The target is a DUF2846 domain-containing protein from Xanthomonadaceae.

Target sequence: MKRRILAAVLAASVFLSGCATYQAGSLSVSEQLKRFEPVPGKASIYVCRIPAVLVARGVKTVVYVDNEAIGTLRQNSFVHTVVEPGKHGVLLRHDGINAGAGGFMPFEVSAGEVRFFWVGVTGKGWGVLTVDNFDSEQEARECVLGAEYSVPGAAQ

Starting minibinder sequence: DDDDDDEDDIEKLREIARIIYASALELKELYKKTGLLVYRRAFKMAKKELKDVYEDVKSSAKENDDTDDLAELIESYLEDLDQ

Computed backbone of the complex, before any changes:
């Protein structure tokens, strides 16, 4: 009984927050993250939303790493997480709708690595999500530096 | 029903193509003005999106004047973007 009530309350909170709730992270944490310092013994993962195509400007994308939501992307935003060395995956989902094909990127990282991915929303098929590598670290850092840090939304 | 669905699909693709093209032009200009690589990345993605729409139109099982006109329009957009 109590577990079912607790689950129902959490589910209702998620629905009441509506589609993926965007929440900006603190500016001081954002500035620290934008130094791109390695985390000893771990890997630091950045996922950056590139500037939007007009049709996709308002689309929000929930980012998961290893089945844990790490934040919601909107126009000119990034999310960040720290993972253990080894094999992982980035999964994208539409706000309130499951992501279609192309929304998953498996990857492997070493201790001390800083890794970057970009996210885009294509107009084809309405909500095809793309996650991919940048061409260079310079390109990736530029995306993050020009973006707002996003954190997981408020409790549902 | 089928005719209405096809007409809606073609008009949606036309609108999507117009918006993507306008976005690609703006991103190209932003890259020219700023030199920022993030605008070039977004431009490349917008152009790829437009190519994908073009391929959808070209591979349509129902070829007609509307799909031919749309394919020509998108091809002209892509040629303009390649300048």
């Amino acid at each position: 009984m109590k577990r079912r009530i607790l689950a129902a309350v959490l589910a209702a909170s998620v629905f009441l927050s509506g589609c993926a709730t965007y929440q900006a992270g603190s500016l001081s944490v954002s500035e620290q993250l934008k130094r791109f310092e390695p985390v000893p013994g771990k890997a630091s993962i950045y996922v950056c939303r590139i500037p939007a195509v007009l049709v996709a400007r308002g689309v929000k994308t929930v980012v998961y790493v290893d089945n844990e939501a790490i934040g919601t992307l909107r126009q000119n935003s990034f999310v960040h997480t720290v993972v253990e060395p080894g094999k992982h995956g980035v999964l994208l989902r539409h706000d309130g709708i499951n992501a279609g094909a192309g929304g998953f990127m498996p990857f492997e990282v070493s201790a001390g690595e800083v890794r970057f991915f970009w996210v885009g929303v294509t107009g084809k098929g309405w909500g095809v999500l793309t996650v991919d590598n940048f061409d260079s670290e310079q390109e990736a850092r530029e995306c993050v530096l020009g973006a707002e840090y996003s954190v997981p939304g408020a409790a549902q | 029903d089928d005719d209405d669905d096809d007409e809606d699909d073609i008009e949606k693709l036309r609108e999507i193509a117009r918006i993507i093209y306008a976005s690609a032009l703006e991103l190209k200009e932003l890259y020219k003005k700023t030199g920022l690589l993030v605008y070039r990345r977004a431009f490349k993605m917008a152009k790829k999106e437009l190519k994908d729409v073009y391929e959808d139109v070209k591979s349509s099982a129902k070829e007609n004047d509307d799909t031919d006109d749309l394919a020509e329009l998108i091809e002209s957009y892509l040629e303009d973007l390649d300048q």

Every structure and binding outcome described here is a prediction drawn from a computed model, and none was measured.

## Step 1: D52->R

The first substitution, D52->R, reversed a charge on the binder's second helix, where the aspartate only grazed target K124. In terms of predicted binding, it made the binder inferior to the starting design, which remained the incumbent.

The variant could not be placed on the target with confidence, so there were no new contacts to inspect. Repulsion between the arginine and the target lysine is a plausible cause.

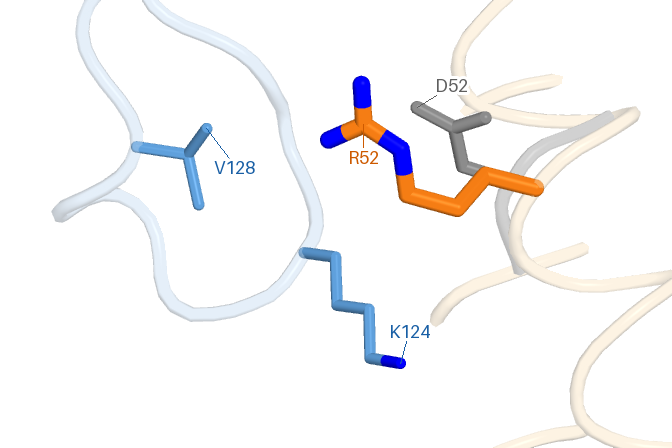
D52->R is shown with target K124 and V128, with the old side chain in gray, the new one in orange and the target's residues in blue. These views use one predicted model apiece and draw its polar contacts as dashes; some don't hold up in repeat predictions, and the text doesn't count them.

## Step 2: S23->D

On the binder's first helix, S23->D replaced a serine that lightly brushed target V53 and L54. With this substitution, predicted binding improved, and the variant became the incumbent.

The aspartate lay against the target loop at V53, L54 and V55 and hydrogen-bonded to the backbone of each. Binder V38 also gained packing against target E142. Although the loop's side chains are hydrophobic, its main chain offers polar partners, and engaging them with a well-placed oxygen probably accounted for the gain.

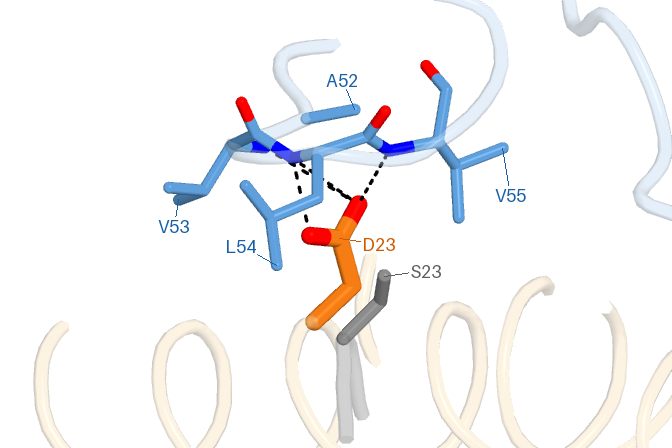
S23->D is shown with target A52, V53, L54 and V55.

## Step 3: A46->H

A46->H put a ring on the binder's second helix in place of an alanine with no persistent target contact. It appeared to improve binding in the model and was carried forward alongside D23.

The histidine reached target V55, on the loop already held by binder D23. Most likely the larger side chain bridged a gap that a methyl group could not span.

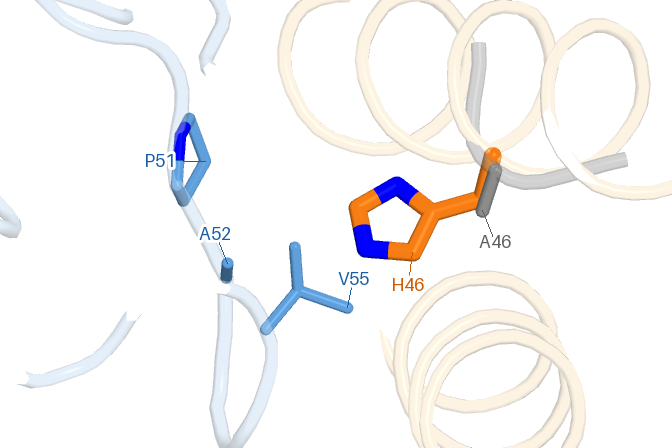
A46->H is shown with target P51, A52 and V55.

## Step 4: Y21->F + M45->F

Y21->F + M45->F altered both binder helices. Y21 had no lasting contact with the target, while M45 rested on target I50, W118, G120 and T122. Computationally, the variant bound favorably compared with the incumbent, and both substitutions were kept.

Binder F21 stayed out of the interface, whereas F45 retained the methionine's partners and added target V121 and T130. Elsewhere, binder L27 met target P51, binder A42 met target I50, and binder D56 formed a salt bridge with target K124, while binder I16, I19 and I20 lost touch with target W126. A flat ring covering more of the target's strands is the likeliest explanation, but neither substitution was tried alone.

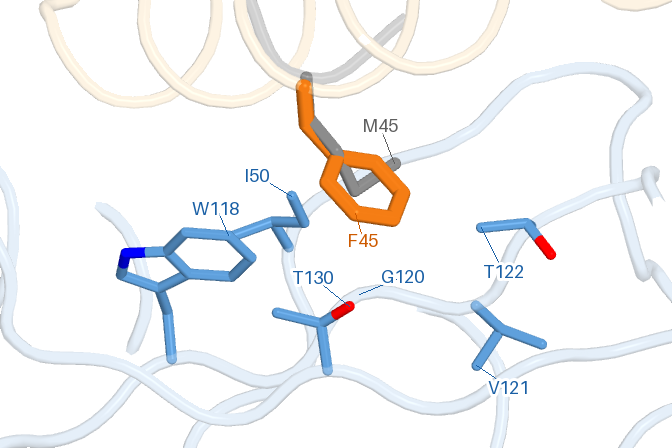
M45->F is shown with target I50, W118, G120, V121, T122 and T130.

## Step 5: I19->A + V38->I

I19->A + V38->I shortened one binder side chain and lengthened another. I19 lay against target L54 and V55, and V38 sat among target P51, E142 and C143, with a backbone hydrogen bond to E142. Grafting the pair onto the incumbent left its predicted grip about the same, and neither was retained.

A19 kept only a glancing contact with target V55, while I38 preserved the valine's contacts and added target I50. Binder L27 came away from target P51. A loss and a gain could have cancelled, or both changes could have mattered little.

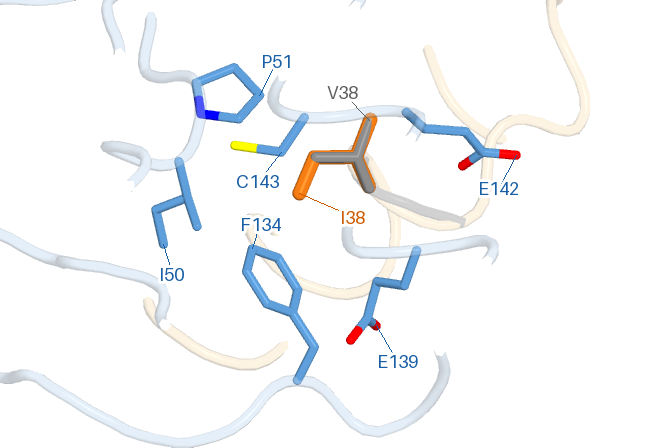
V38->I is shown with target I50, P51, F134, E139, E142 and C143.

## Step 6: L27->M

L27->M exchanged the first-helix leucine that leaned on target P51 for a more flexible side chain. When it was introduced, computed binding held steady, so the incumbent kept its leucine.

The methionine touched both P51 and A52 of the target, but binder E26 lost target V53 and binder A42 lost target I50. The packing seems to have been redistributed with no net benefit.

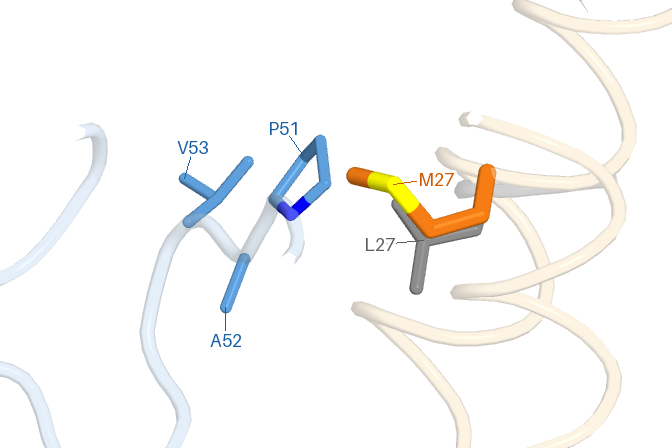
L27->M is shown with target P51, A52 and V53.

## Step 7: V38->E + E49->K

V38->E + E49->K changed the charges along the binder's second helix. V38 nestled against target P51, E142 and C143, its backbone bonded to E142, while E49 lay on target T122 and hydrogen-bonded to the backbone of target G123 and K124. For binding the target, the pair was predicted to make the binder far inferior to the incumbent, and it was discarded.

No reliable bound arrangement emerged, so any explanation rests on the earlier structure. Binder E38 would bring a negative charge into a partly nonpolar site beside target E142, and the side chain of binder K49 could not accept hydrogen bonds from backbone amides. Either or both could have caused the large loss.

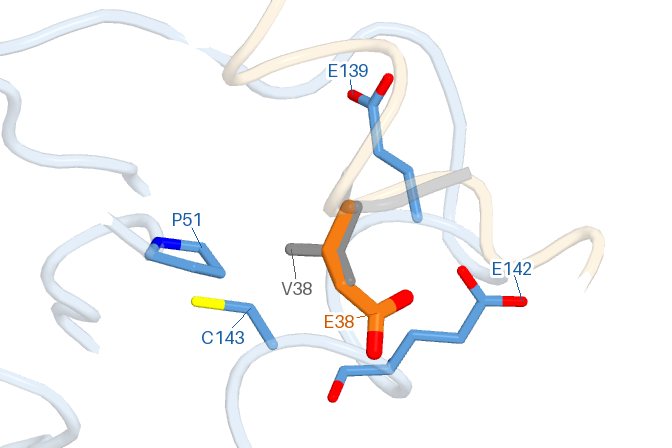
V38->E is shown with target P51, E139, E142 and C143, with the variant superposed on the earlier design's pose.

## Step 8: D56->Q

D56->Q removed the charge from a second-helix residue that formed a salt bridge with target K124. Modelled binding was essentially unaffected, and D56 stayed.

The glutamine hydrogen-bonded to the same lysine. A neutral polar partner apparently served about as well, suggesting that the charge itself contributed little here.

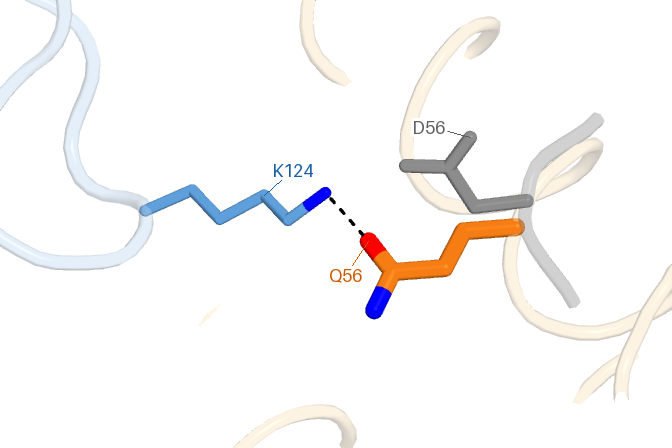
D56->Q is shown with target K124.

## Step 9: D23->A + K44->L

D23->A + K44->L replaced two charged binder residues with nonpolar ones. D23 held the backbone of target V53, L54 and V55, while K44, on the second helix, only skimmed target D135. The pair appeared to impair binding in the model and was not carried forward.

A23 touched only target L54, without the hydrogen bonds, and L44 found no steady partner. Binder L27 shifted from target P51 to V53, binder R41 lost its packing on target E139, and binder A42 lost target P51. I suspect the missing bonds to the loop mattered most, although the two substitutions were not separated.

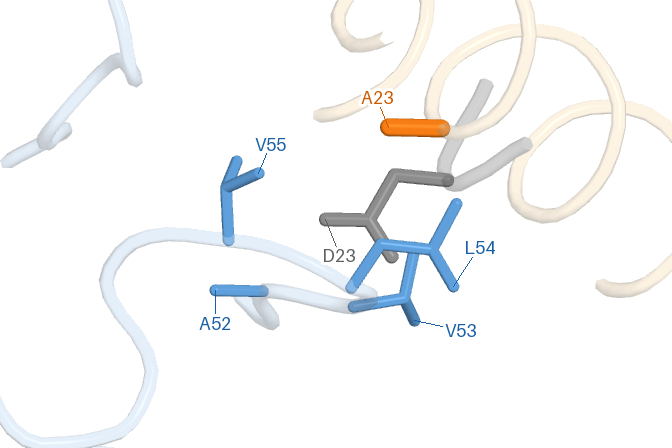
D23->A is shown with target A52, V53, L54 and V55.

## Step 10: V38->I

V38->I now came alone, replacing the valine near the start of the binder's second helix that contacted target P51, E142 and C143. Computationally, this binder bound comparably to the incumbent, which stayed in place.

The isoleucine again added target I50 and kept the backbone hydrogen bond to target E142. The site seems to have room for an extra carbon without rewarding it, which argues against a sizeable hidden gain in step 5.

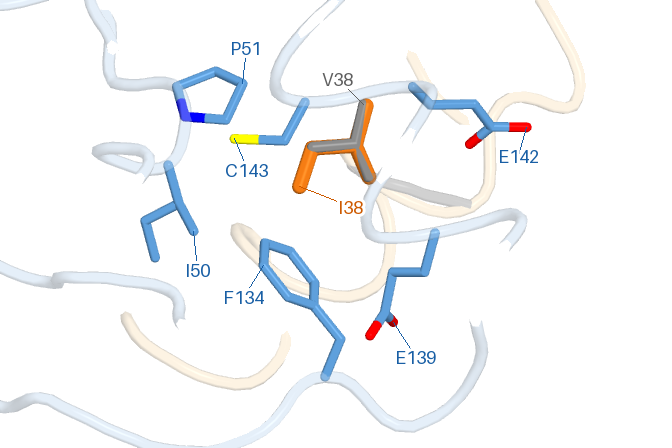
V38->I is shown among target I50, P51, F134, E139, E142 and C143.

## Step 11: E11->K + I19->A

E11->K + I19->A fell entirely within the binder's first helix. E11 had no regular partner on the target, and I19 rested against target L54 and V55. Adding both to the incumbent left its modelled hold much as it was, and neither was adopted.

K11 remained clear of the target, and A19 just brushed target V55. Together with step 5, this suggests that the bulk of binder I19 was largely dispensable.

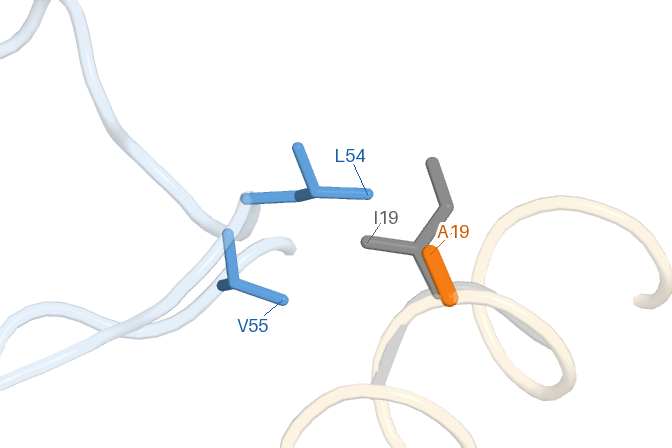
I19->A is shown with target L54 and V55.

## Step 12: R41->F

R41->F replaced a second-helix arginine that lay against target I50, W118 and E139 and formed salt bridges with target D135 and E139. When the phenylalanine was introduced, predicted binding held level, and the incumbent kept R41.

The ring gave up the salt bridges but contacted target I50, W118, F134, D135 and E139. Binder D9 gained a salt bridge with target K124, binder I16 met target W126, and binder H46 bonded to the backbone of target P51. Meanwhile, binder L37, A42 and F45 lost target E139, I50 and V121, respectively. Aromatic packing may have compensated for the lost charge pairs, though so many shifts make the balance hard to read.

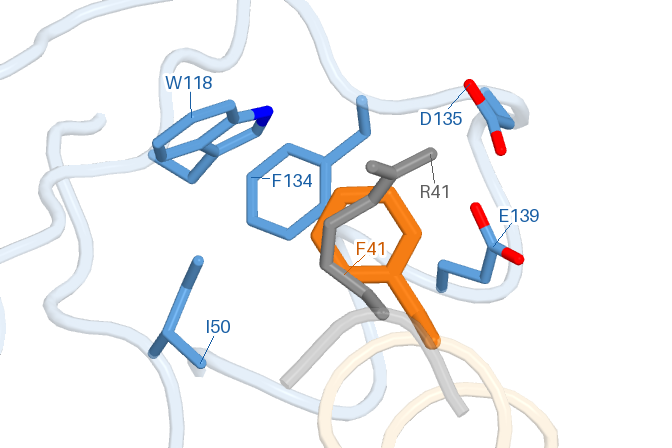
R41->F is shown with target I50, W118, F134, D135 and E139.

## Step 13: L36->F

In the loop between the binder's helices, L36->F enlarged a residue that rested on target E142. In terms of expected binding, it left the binder on par with the incumbent and was not kept.

The phenylalanine touched the same glutamate and nothing new, so its extra surface probably went unused.

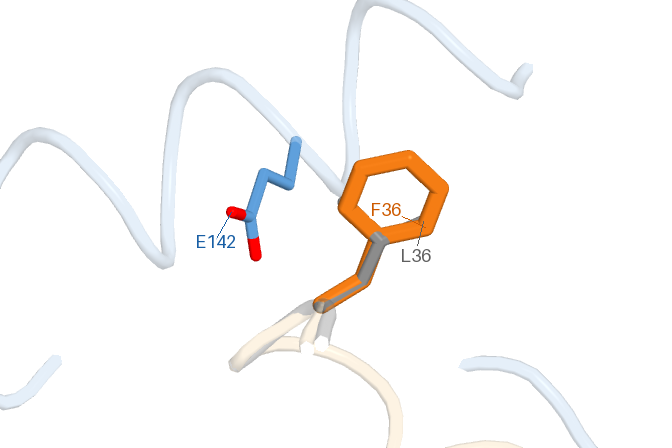
L36->F is shown with target E142.

## Step 14: I19->L + L27->I

I19->L + L27->I swapped two first-helix residues for their isomers. I19 contacted target L54 and V55, and L27 contacted target P51. With this pair, computed binding was practically unaffected, and the incumbent stood.

L19 met its partners only lightly, while I27 kept target P51. Binder D23 and H46 picked up target A52, but H46 lost target V55, and binder E49 lost its bond to the backbone of target G123. The exact branching at these positions appears to have mattered little.

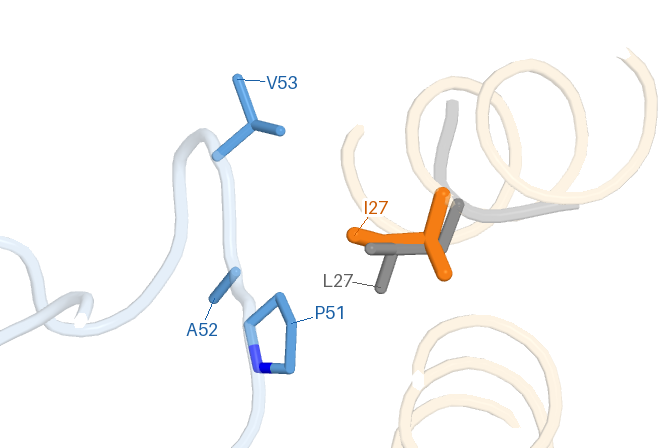
L27->I is shown with target P51, A52 and V53.

## Step 15: Y39->N

Y39->N put a small amide in place of the second-helix tyrosine that lay against target P51. It appeared to have no appreciable effect on predicted binding, and Y39 was retained.

The asparagine scarcely reached the proline. Aromatic rings often pair well with proline, but this contact seemed expendable, perhaps because binder L27, V38 and A42 also covered target P51.

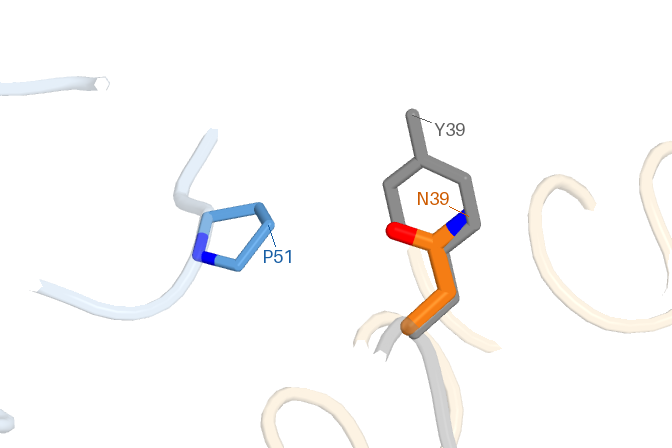
Y39->N is shown with target P51.

## Step 16: D23->S

D23->S restored the binder's original serine in place of the aspartate bonded to the backbone of target V53, L54 and V55. Computationally, the variant bound about as well as the incumbent, which kept D23.

Unlike the serine of the starting design, this one hydrogen-bonded to the backbone of target L54 and V55. Binder L27 also gained target V53. The substitutions accepted since step 2 may have seated the loop within reach of a hydroxyl, which would make hydrogen bonding more important here than negative charge.

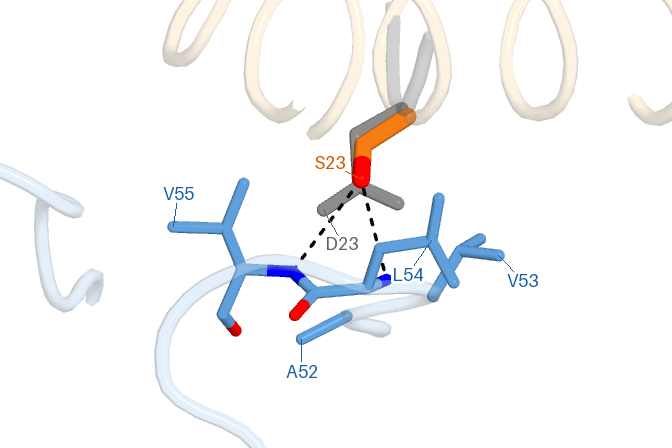
D23->S is shown with target A52, V53, L54 and V55.

## The final design

The best design overall was the incumbent from step 4, carrying Y21->F + S23->D + M45->F + A46->H. It was predicted to bind far better than the starting design, and its interface was modelled with confidence.

Final sequence: DDDDDDEDDIEKLREIARIIFADALELKELYKKTGLLVYRRAFKFHKKELKDVYEDVKSSAKENDDTDDLAELIESYLEDLDQ

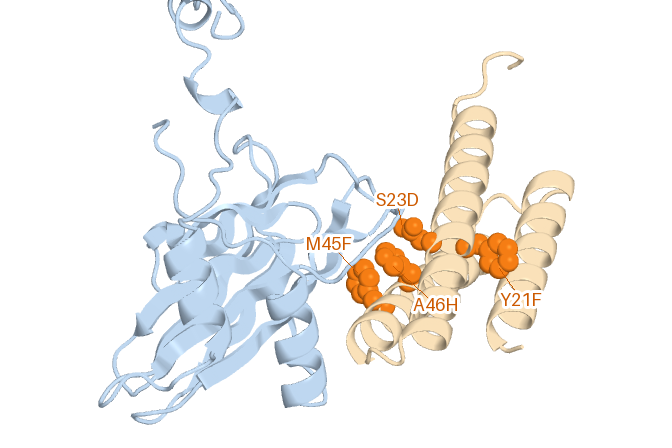
The final complex is shown with the target in pale blue, the binder in pale orange and the side chains that differ from the start as orange spheres.

## What this target wants from a binder

At the target's V53 to V55 loop, the predictions favor a small hydrogen-bonding side chain at binder position 23. Aspartate engaged the backbone early on, and serine matched it only in the later background. Histidine was preferred to alanine at nearby binder position 46. Over the target's strands around W118 and G120 to T122, the favored design has phenylalanine at binder position 45, though its benefit was seen only together with Y21->F.

Binder position 38 suits valine or isoleucine against target P51 and C143, with the backbone of binder residues 37 and 38 bonded to target E142. Binder E49 supplies an acceptor for the backbone of target G123 and K124, and binder position 41 takes either arginine or phenylalanine across target I50 and W118. Binder positions 19, 27, 36, 39 and 56 tolerated the replacements tried without any predicted gain.

The predictions disfavor arginine at binder position 52, the pair D23->A + K44->L and, most strongly, V38->E + E49->K. The likely lesson is to preserve the hydrogen bonds to the target's loop backbones, keep its nonpolar patch covered, and avoid placing like charges beside target K124 and E142.